Q: The target is a bacterial EndoU nuclease domain-containing protein from Eubacteriales.

Target sequence: MDSTIEHIFEGNVRRGKAGGYHYECIKDTAGNIVNGTEVLINDLGVYKAQVEVNGIPKSGNGGYSTFFPKEMSPQDVIDSINEAYNNKVFVVGSKNSYIGISNNGLEIEMYINNNGKIISAFPKE

Starting nanobody, numbered sequentially along the chain: QLQLVESGGGLVQAGGSMRLSCAASRNIIPFVMGWHRQAPGKQRELVAKIRGKRPTYADSVKGRFTISRDNTKNTVYLQMNSLKVEDTAVYYCAARLLGEKELYWGQGTQVTVSS

Computed backbone of the complex, before any changes:
Amino acid sequence: MDSTIEHIFEGNVRRGKAGGYHYECIKDTAGNIVNGTEVLINDLGVYKAQVEVNGIPKSGNGGYSTFFPKEMSPQDVIDSINEAYNNKVFVVGSKNSYIGISNNGLEIEMYINNNGKIISAFPKE
Amino acid sequence: QLQLVESGGGLVQAGGSMRLSCAASRNIIPFVMGWHRQAPGKQRELVAKIRGKRPTYADSVKGRFTISRDNTKNTVYLQMNSLKVEDTAVYYCAARLLGEKELYWGQGTQVTVSS
Repeated sequence: MDSTIEHIFEGNVRRGKAGGYHYECIKDTAGNIVNGTEVLINDLGVYKAQVEVNGIPKSGNGGYSTFFPKEMSPQDVIDSINEAYNNKVFVVGSKNSYIGISNNGLEIEMYINNNGKIISAFPKE
Repeated sequence: QLQLVESGGGLVQAGGSMRLSCAASRNIIPFVMGWHRQAPGKQRELVAKIRGKRPTYADSVKGRFTISRDNTKNTVYLQMNSLKVEDTAVYYCAARLLGEKELYWGQGTQVTVSS
């Protein structure tokens, strides 16, 4: 099981802190959107919303996650992350943040560990 | 630092075609590239941009203008067909680094469409 997939599609709770959940069009996930908080960010369909994972509000970022467009399939999300990985640039001043761009124009931020594994990925404005 | 130099502008008759080029001083792969224009007395407006392989156009130019990029030449193009007098403007190349909001601008090239 890839923990990155769980983080993106389900969210997770570690040490009492909820995180992740960046794609909502999968049924019966641990993650959910807080009703009425959804805000469209750009013309590509990226949006943000407050999230809970197993009822625990996300810590950090005011409780918000950014979400891949609803029109994308789960496979489209995975493919876009791989495309962005192949053209990524390091975010100067960060510890392990990179930004790449998918073929369909999504800017995707990735946290990448020293072994080259993506530990988190989410769309940018 | 990124420097952008536009070329290809000039005088053209209505109904004609023109291709603008924008040469960048460095690799453009990590940039969203675009074209803006400013007619006399008007605000600068977006004409076209290209994010990765995805172009986006202002409504006024859809179907007539095509943006493209050649990453191996660090160059962005604007092919302008079926030109109208209303397309007369200074055209500016623009670039934005991924993850940032600020735009780099070229100095512009004049396009004049005569009737």

A: Every structure and every effect on binding discussed here is computed rather than measured.

Q: What does I29G do in the nanobody's CDR1?

A: Predicted binding is improved, and this design becomes the template for further substitutions. The isoleucine only grazes target N87, while the glycine grazes both N87 and I101. Elsewhere, binder R51 stops resting against target L44. These contacts do not explain the gain, though glycine's flexibility may let the loop settle more comfortably.

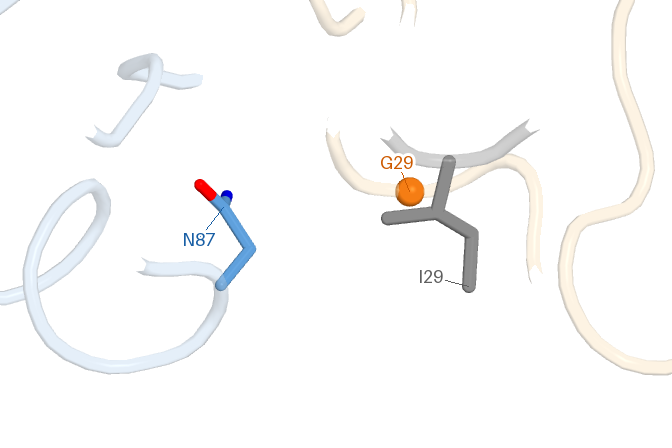
I29G is shown near target N87, with the old side chain in gray, the new residue in orange and the target in blue. Each close-up shows one of several predicted models, with close polar atoms joined by dashes; the text counts only contacts that most of the models share.

Q: How about K101R, in CDR3?

A: Predicted binding is unchanged, so the template keeps its lysine. Neither side chain makes lasting contact with the target, and the substitution preserves the positive charge.

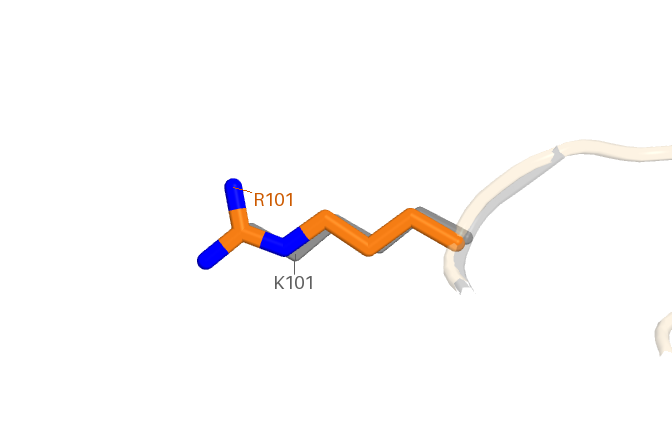
K101R is shown with no target residue close enough to be drawn.

Q: What happens with R51E, a charge reversal in CDR2?

A: Predicted affinity stays about the same, and R51 is retained. The arginine lies against target G105, whereas the glutamate gives up that contact and puts its negative charge near target E107. That looks unfavorable, and the contacts do not explain why this template tolerates it.

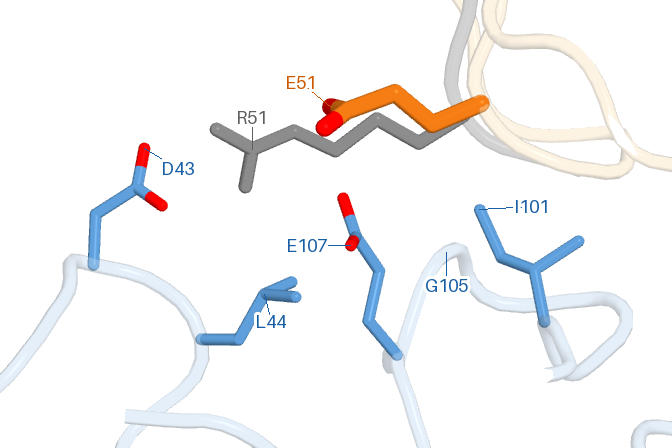
R51E is shown among target D43, L44, I101, G105 and E107.

Q: And G52N, at the next position?

A: The modelled interaction is about as strong as before, so glycine stays. It only brushes target I101, S102 and N103, while asparagine fits against I101 and S102 and hydrogen-bonds to their backbone. Binder R51 also regains target L44, but binder L98 loses target I99. The gains and losses may offset each other.

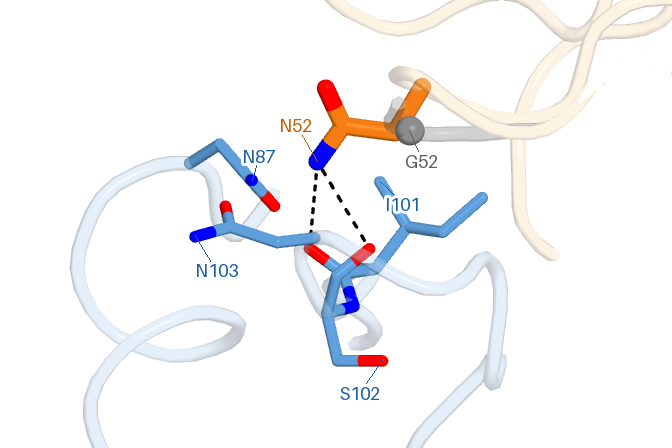
G52N is shown with target N87, I101, S102 and N103.

Q: What comes of removing a CDR2 side chain with K53G?

A: The design is level with the template by the score and is not adopted. The lysine's packing against target N103 disappears, but the hydrogen bond between the two backbones survives. This suggests that the main chain matters more here than the side chain.

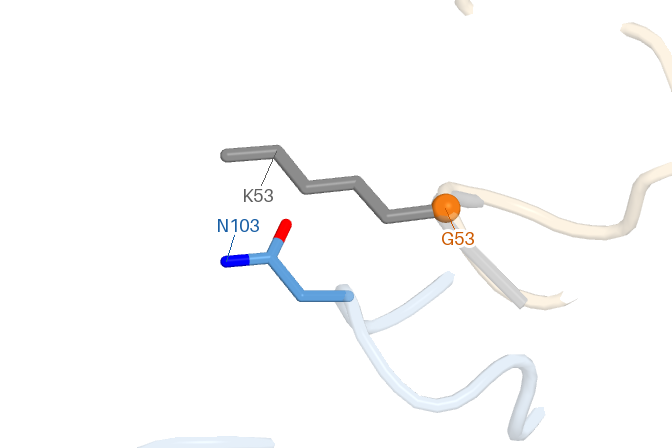
K53G is shown beside target N103.

Q: How does P30W/L98R, spanning CDR1 and CDR3, fare?

A: Predicted binding is greatly reduced, and the template stands. In it, binder P30 sits against target V89, and binder L98 lies across the strand residues I99, G100, I101 and E107. The new design cannot be placed reliably on the target. A bulky ring replacing proline, or a charge on that largely nonpolar patch, could be disruptive, but their effects cannot be separated.

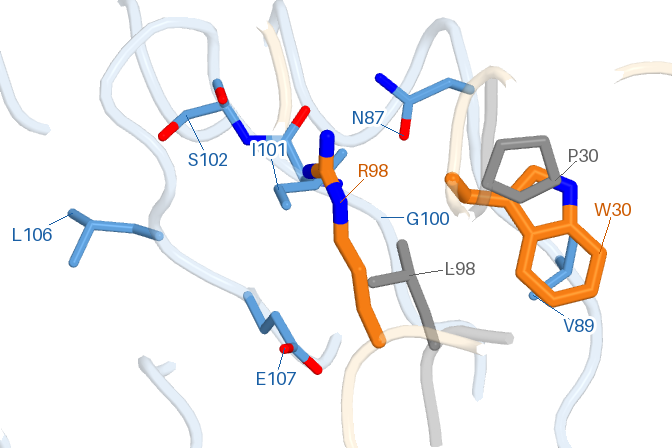
P30W/L98R is laid onto the earlier design's pose, with target N87, V89, G100, I101, S102, L106 and E107.

Q: What about T56D in CDR2?

A: This substitution is expected to help, and it joins I29G in the template. The threonine has no stable contact with the target, while the aspartate sits close to target D43. Like charges normally repel, so this contact does not account for the improvement. An indirect effect on nearby positive side chains of the binder is one possibility.

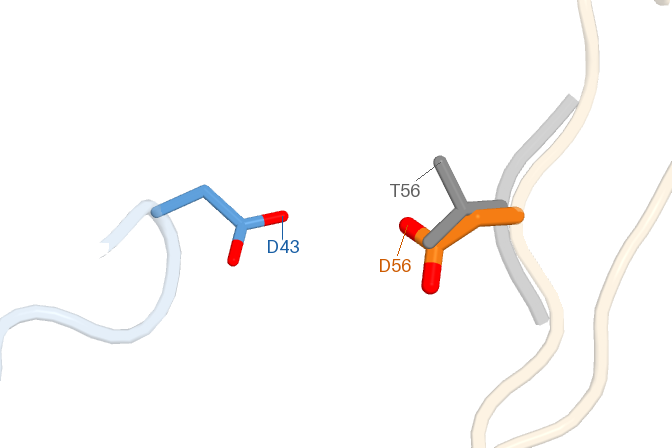
T56D is shown near target D43.

Q: What follows from P55A/L97F, in CDR2 and CDR3?

A: Predicted affinity increases, and both substitutions are carried forward. Binder position 55 has no steady contact as either proline or alanine. At 97, phenylalanine meets target V89 as leucine does, offering a broader nonpolar face. Binder R51 also picks up contact with target G105 again, and the backbone of binder G99 gains a hydrogen bond to target E107. The loops may be better seated, but neither substitution can be credited alone.

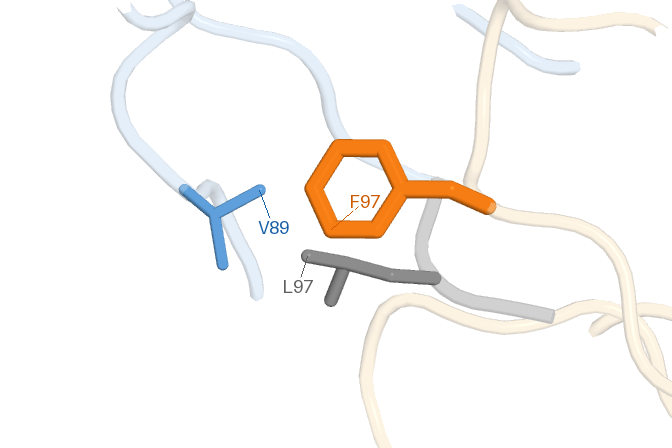
L97F is shown with target V89.

Q: How does G52N behave on this updated template?

A: Predicted binding is again unchanged, and G52 remains. The asparagine hydrogen-bonds to the backbone of target I101 and S102 and turns glycine's glancing contacts with them and N103 into closer packing. Meanwhile, binder R54 loses its backbone hydrogen bond with target N103. On both templates, filling this space seems to cost a contact elsewhere.

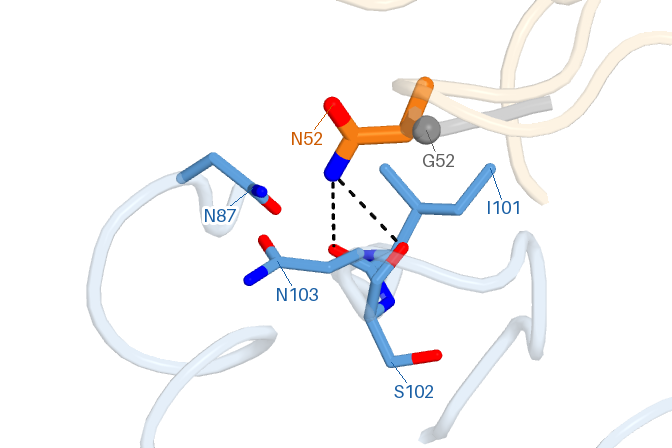
G52N is shown among target N87, I101, S102 and N103.

Q: What is the result of R54N/F97W?

A: The modelled interaction gets much weaker, so neither is kept. Binder N54 retains the backbone bond with target N103 and the packing against N104, and adds a hydrogen bond to the N104 backbone. However, it lacks the arginine's contact with target L44. Binder W97 still meets target V89. Losing L44 or accommodating a larger ring could each contribute.

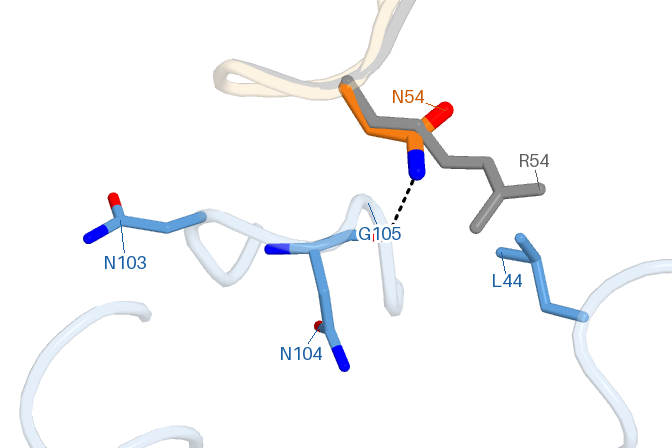
R54N is shown with target L44, N103, N104 and G105.

Q: And R51W?

A: Predicted affinity decreases sharply, and the arginine stays. In the current template, R51 forms a salt bridge with target D43 and rests against L44 and G105. With tryptophan, no trustworthy binding arrangement emerges. Its rigid, uncharged ring cannot supply the salt bridge and may fit poorly where a flexible chain lies.

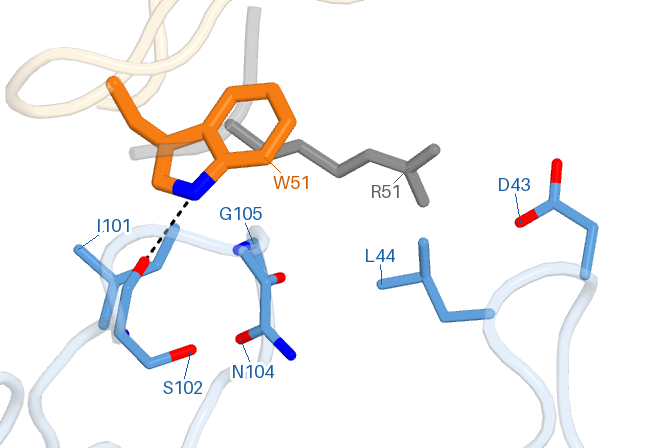
R51W is shown with target D43, L44, I101, S102, N104 and G105.

Q: What does P30E/R96L do?

A: It is far inferior by the score and is dropped. The template has binder P30 against target V89, and binder R96 in a salt bridge with target E107. The new design's placement is too uncertain to describe. Leucine cannot form that bridge, and glutamate is a poor partner for valine, so either substitution or both may be responsible.

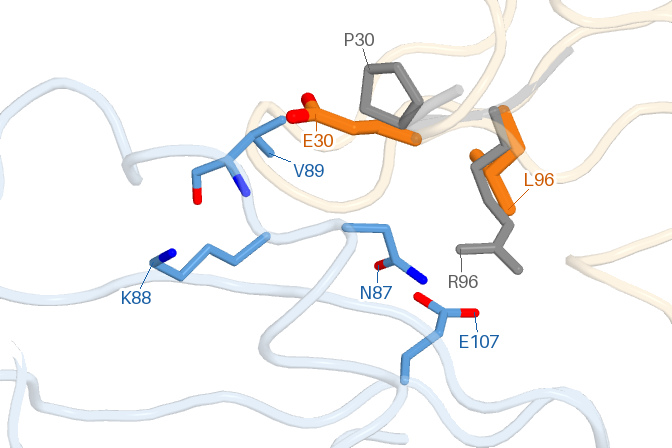
P30E/R96L is laid onto the earlier design's pose, with target N87, K88, V89 and E107.

Q: What about R54S by itself?

A: Predicted binding is reduced, so R54 is retained. Serine still touches target N104, but loses both the packing against L44 and the backbone hydrogen bond with N103. Asparagine also fails to reach L44, which suggests that the length of arginine is useful here.

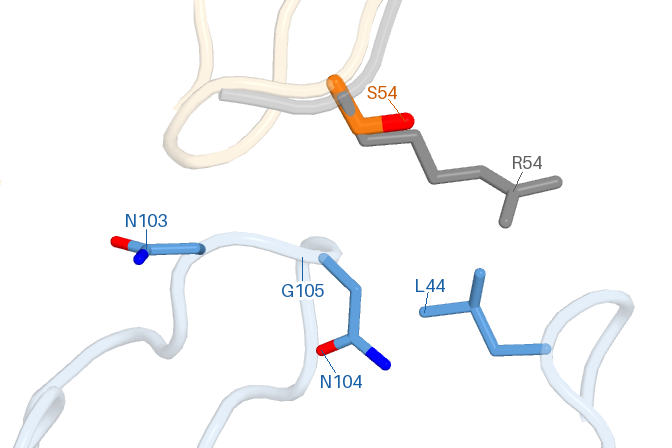
R54S is shown beside target L44, N103, N104 and G105.

Q: How does R51Y compare with the template?

A: It is expected to hurt a great deal and is not kept. Tyrosine preserves the contacts with target L44 and G105 and adds I101, but the salt bridge to D43 is gone. Binder R54 also loses its backbone bond with target N103, and binder L98 loses target I99. The ring may be unsettling both CDR2 and CDR3.

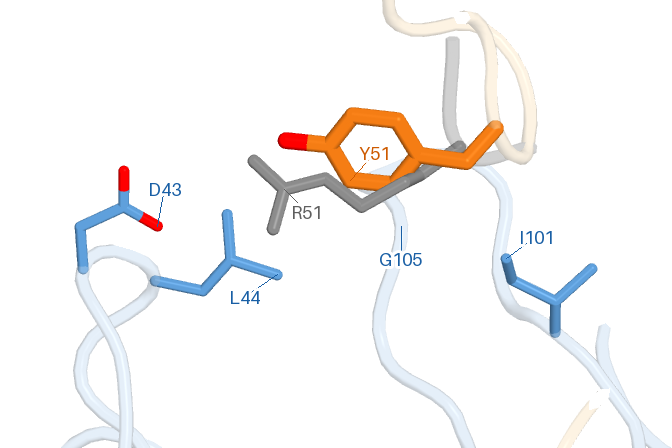
R51Y is shown with target D43, L44, I101 and G105.

Q: What happens with P30V/K53G?

A: The modelled interaction gets weaker, leaving the template as it is. Valine meets target V89 as proline does, and glycine keeps only the backbone bond with target N103. Binder K101 gains a salt bridge to target E125, while binder F97 comes away from V89. K53G alone is neutral on an earlier template, which casts suspicion on P30V without isolating it.

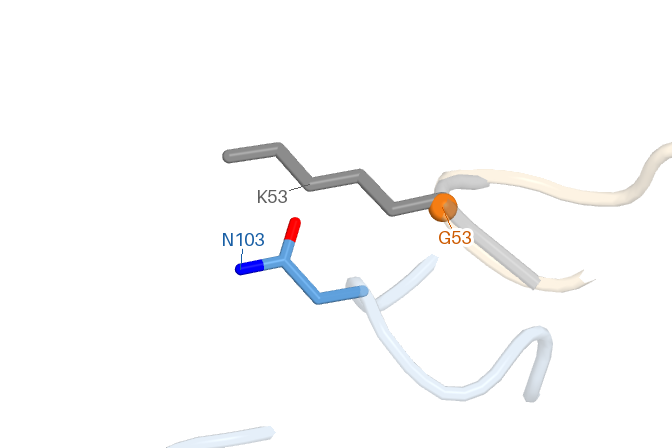
K53G is shown next to target N103.

Q: And P30V/K53R?

A: Predicted affinity decreases, and this pair is set aside too. Valine maintains the contact with target V89, and arginine reproduces the lysine's packing and backbone bond with target N103, so the contacts offer no explanation. Since both pairs share P30V, proline's rigidity may help shape CDR1.

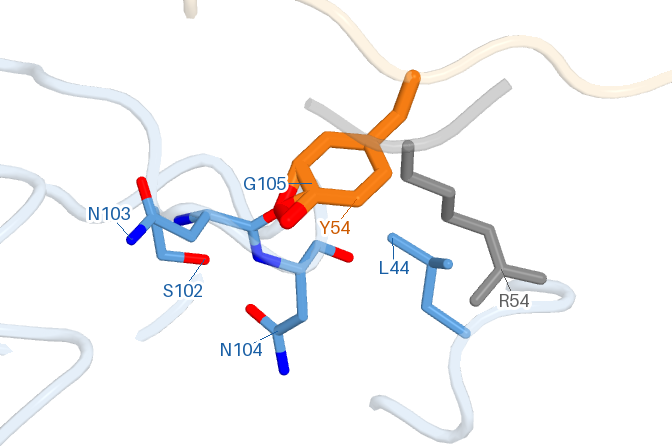
R54Y, from the separate design P30V/R54Y, is shown with target L44, S102, N103, N104 and G105.

Q: How does that design, P30V/R54Y, fare?

A: Predicted binding is greatly reduced, and the template is kept; in order, this design comes just before P30V/K53R. It has no dependable placement, so the fate of binder P30's contact with target V89, and of binder R54's contacts with target L44, N103 and N104, is unknown. The drop exceeds that of the other P30V pairs, hinting that tyrosine suits position 54 poorly, though it is never tried alone.

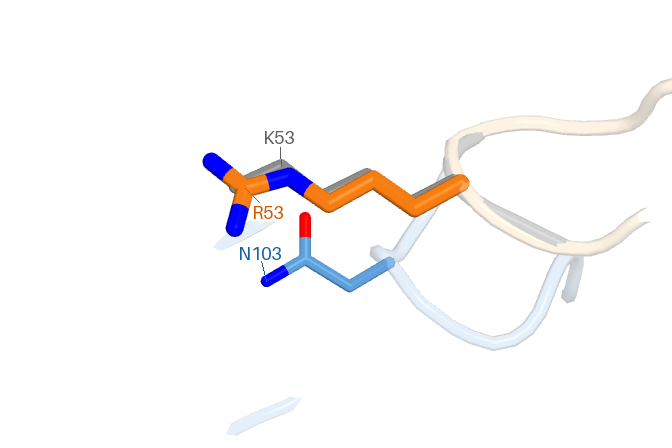
K53R, from P30V/K53R, is shown beside target N103.

Q: What is the effect of R51H?

A: The design is inferior by the score, so arginine remains. Histidine still lies against target L44 and G105 but makes no salt bridge with D43. Binder P30 also loses target V89. Binder D56 is no longer close to target D43, but any relief from repulsion apparently fails to compensate.

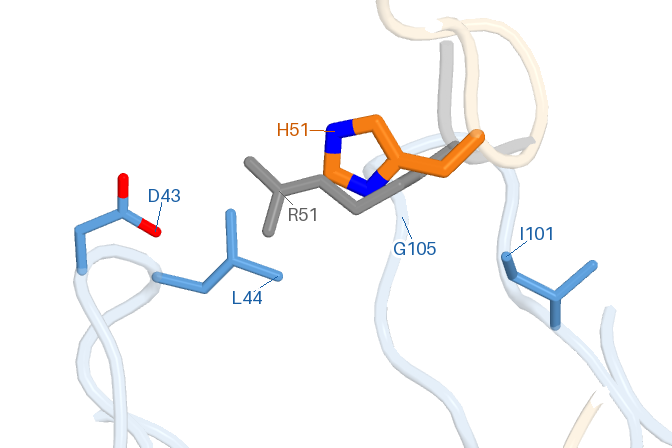
R51H is shown among target D43, L44, I101 and G105.

Q: And R51L?

A: Predicted affinity decreases steeply, and the substitution is rejected. Leucine touches target I101 and G105, giving up both L44 and the D43 salt bridge. Binder D56 again leaves the vicinity of D43, and binder L98 loses target I99. As with tyrosine, nonpolar contact with I101 seems a poor exchange for what arginine provides.

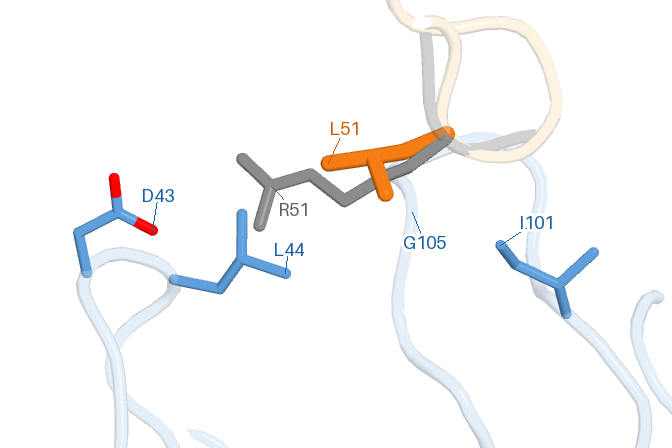
R51L is shown with target D43, L44, I101 and G105.

Q: Which design is best overall?

A: The one carrying I29G/P55A/T56D/L97F. Its predicted binding is greatly improved over the starting nanobody, and its modelled interface is moderately confident.

Final sequence: QLQLVESGGGLVQAGGSMRLSCAASRNIGPFVMGWHRQAPGKQRELVAKIRGKRADYADSVKGRFTISRDNTKNTVYLQMNSLKVEDTAVYYCAARFLGEKELYWGQGTQVTVSS

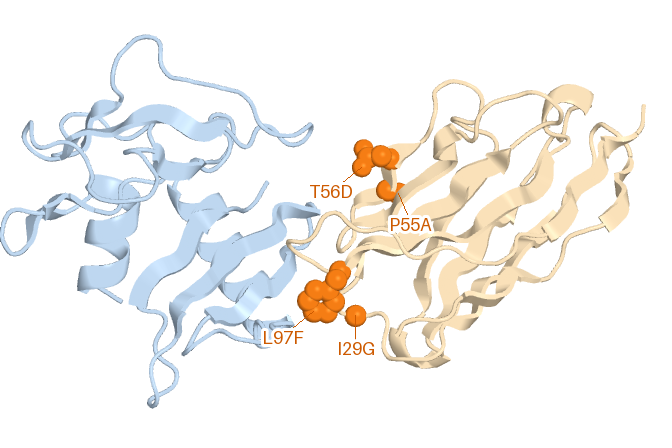
The whole final complex is shown with the target in pale blue, the binder in pale orange and the side chains that differ from the start as orange spheres.

Q: What does this target want from a binder?

A: The predictions favor positive partners for its acidic residues, together with nonpolar cover for its hydrophobic ones. Binder K49 and R51 pair with target D43, while binder R96 and the backbone of G99 engage target E107. Leucine at binder 98 covers target I99, G100 and I101, and binder P30 and F97 meet target V89. The backbones of binder 53 and 54 bond with target N103, and the long arginines at 51 and 54 reach target L44.

They also favor glycine at binder 29 and aspartate at 56, for reasons the contacts leave open, and alanine at 55 together with phenylalanine at 97. Extra hydrogen bonds from position 52 bring no predicted gain. The predictions argue against shortening R54, and against rings or leucine at 51 once its D43 salt bridge is present, although an earlier template without that bridge tolerates glutamate. Replacing binder P30, R96 or L98 also looks risky, though that evidence comes only from paired substitutions.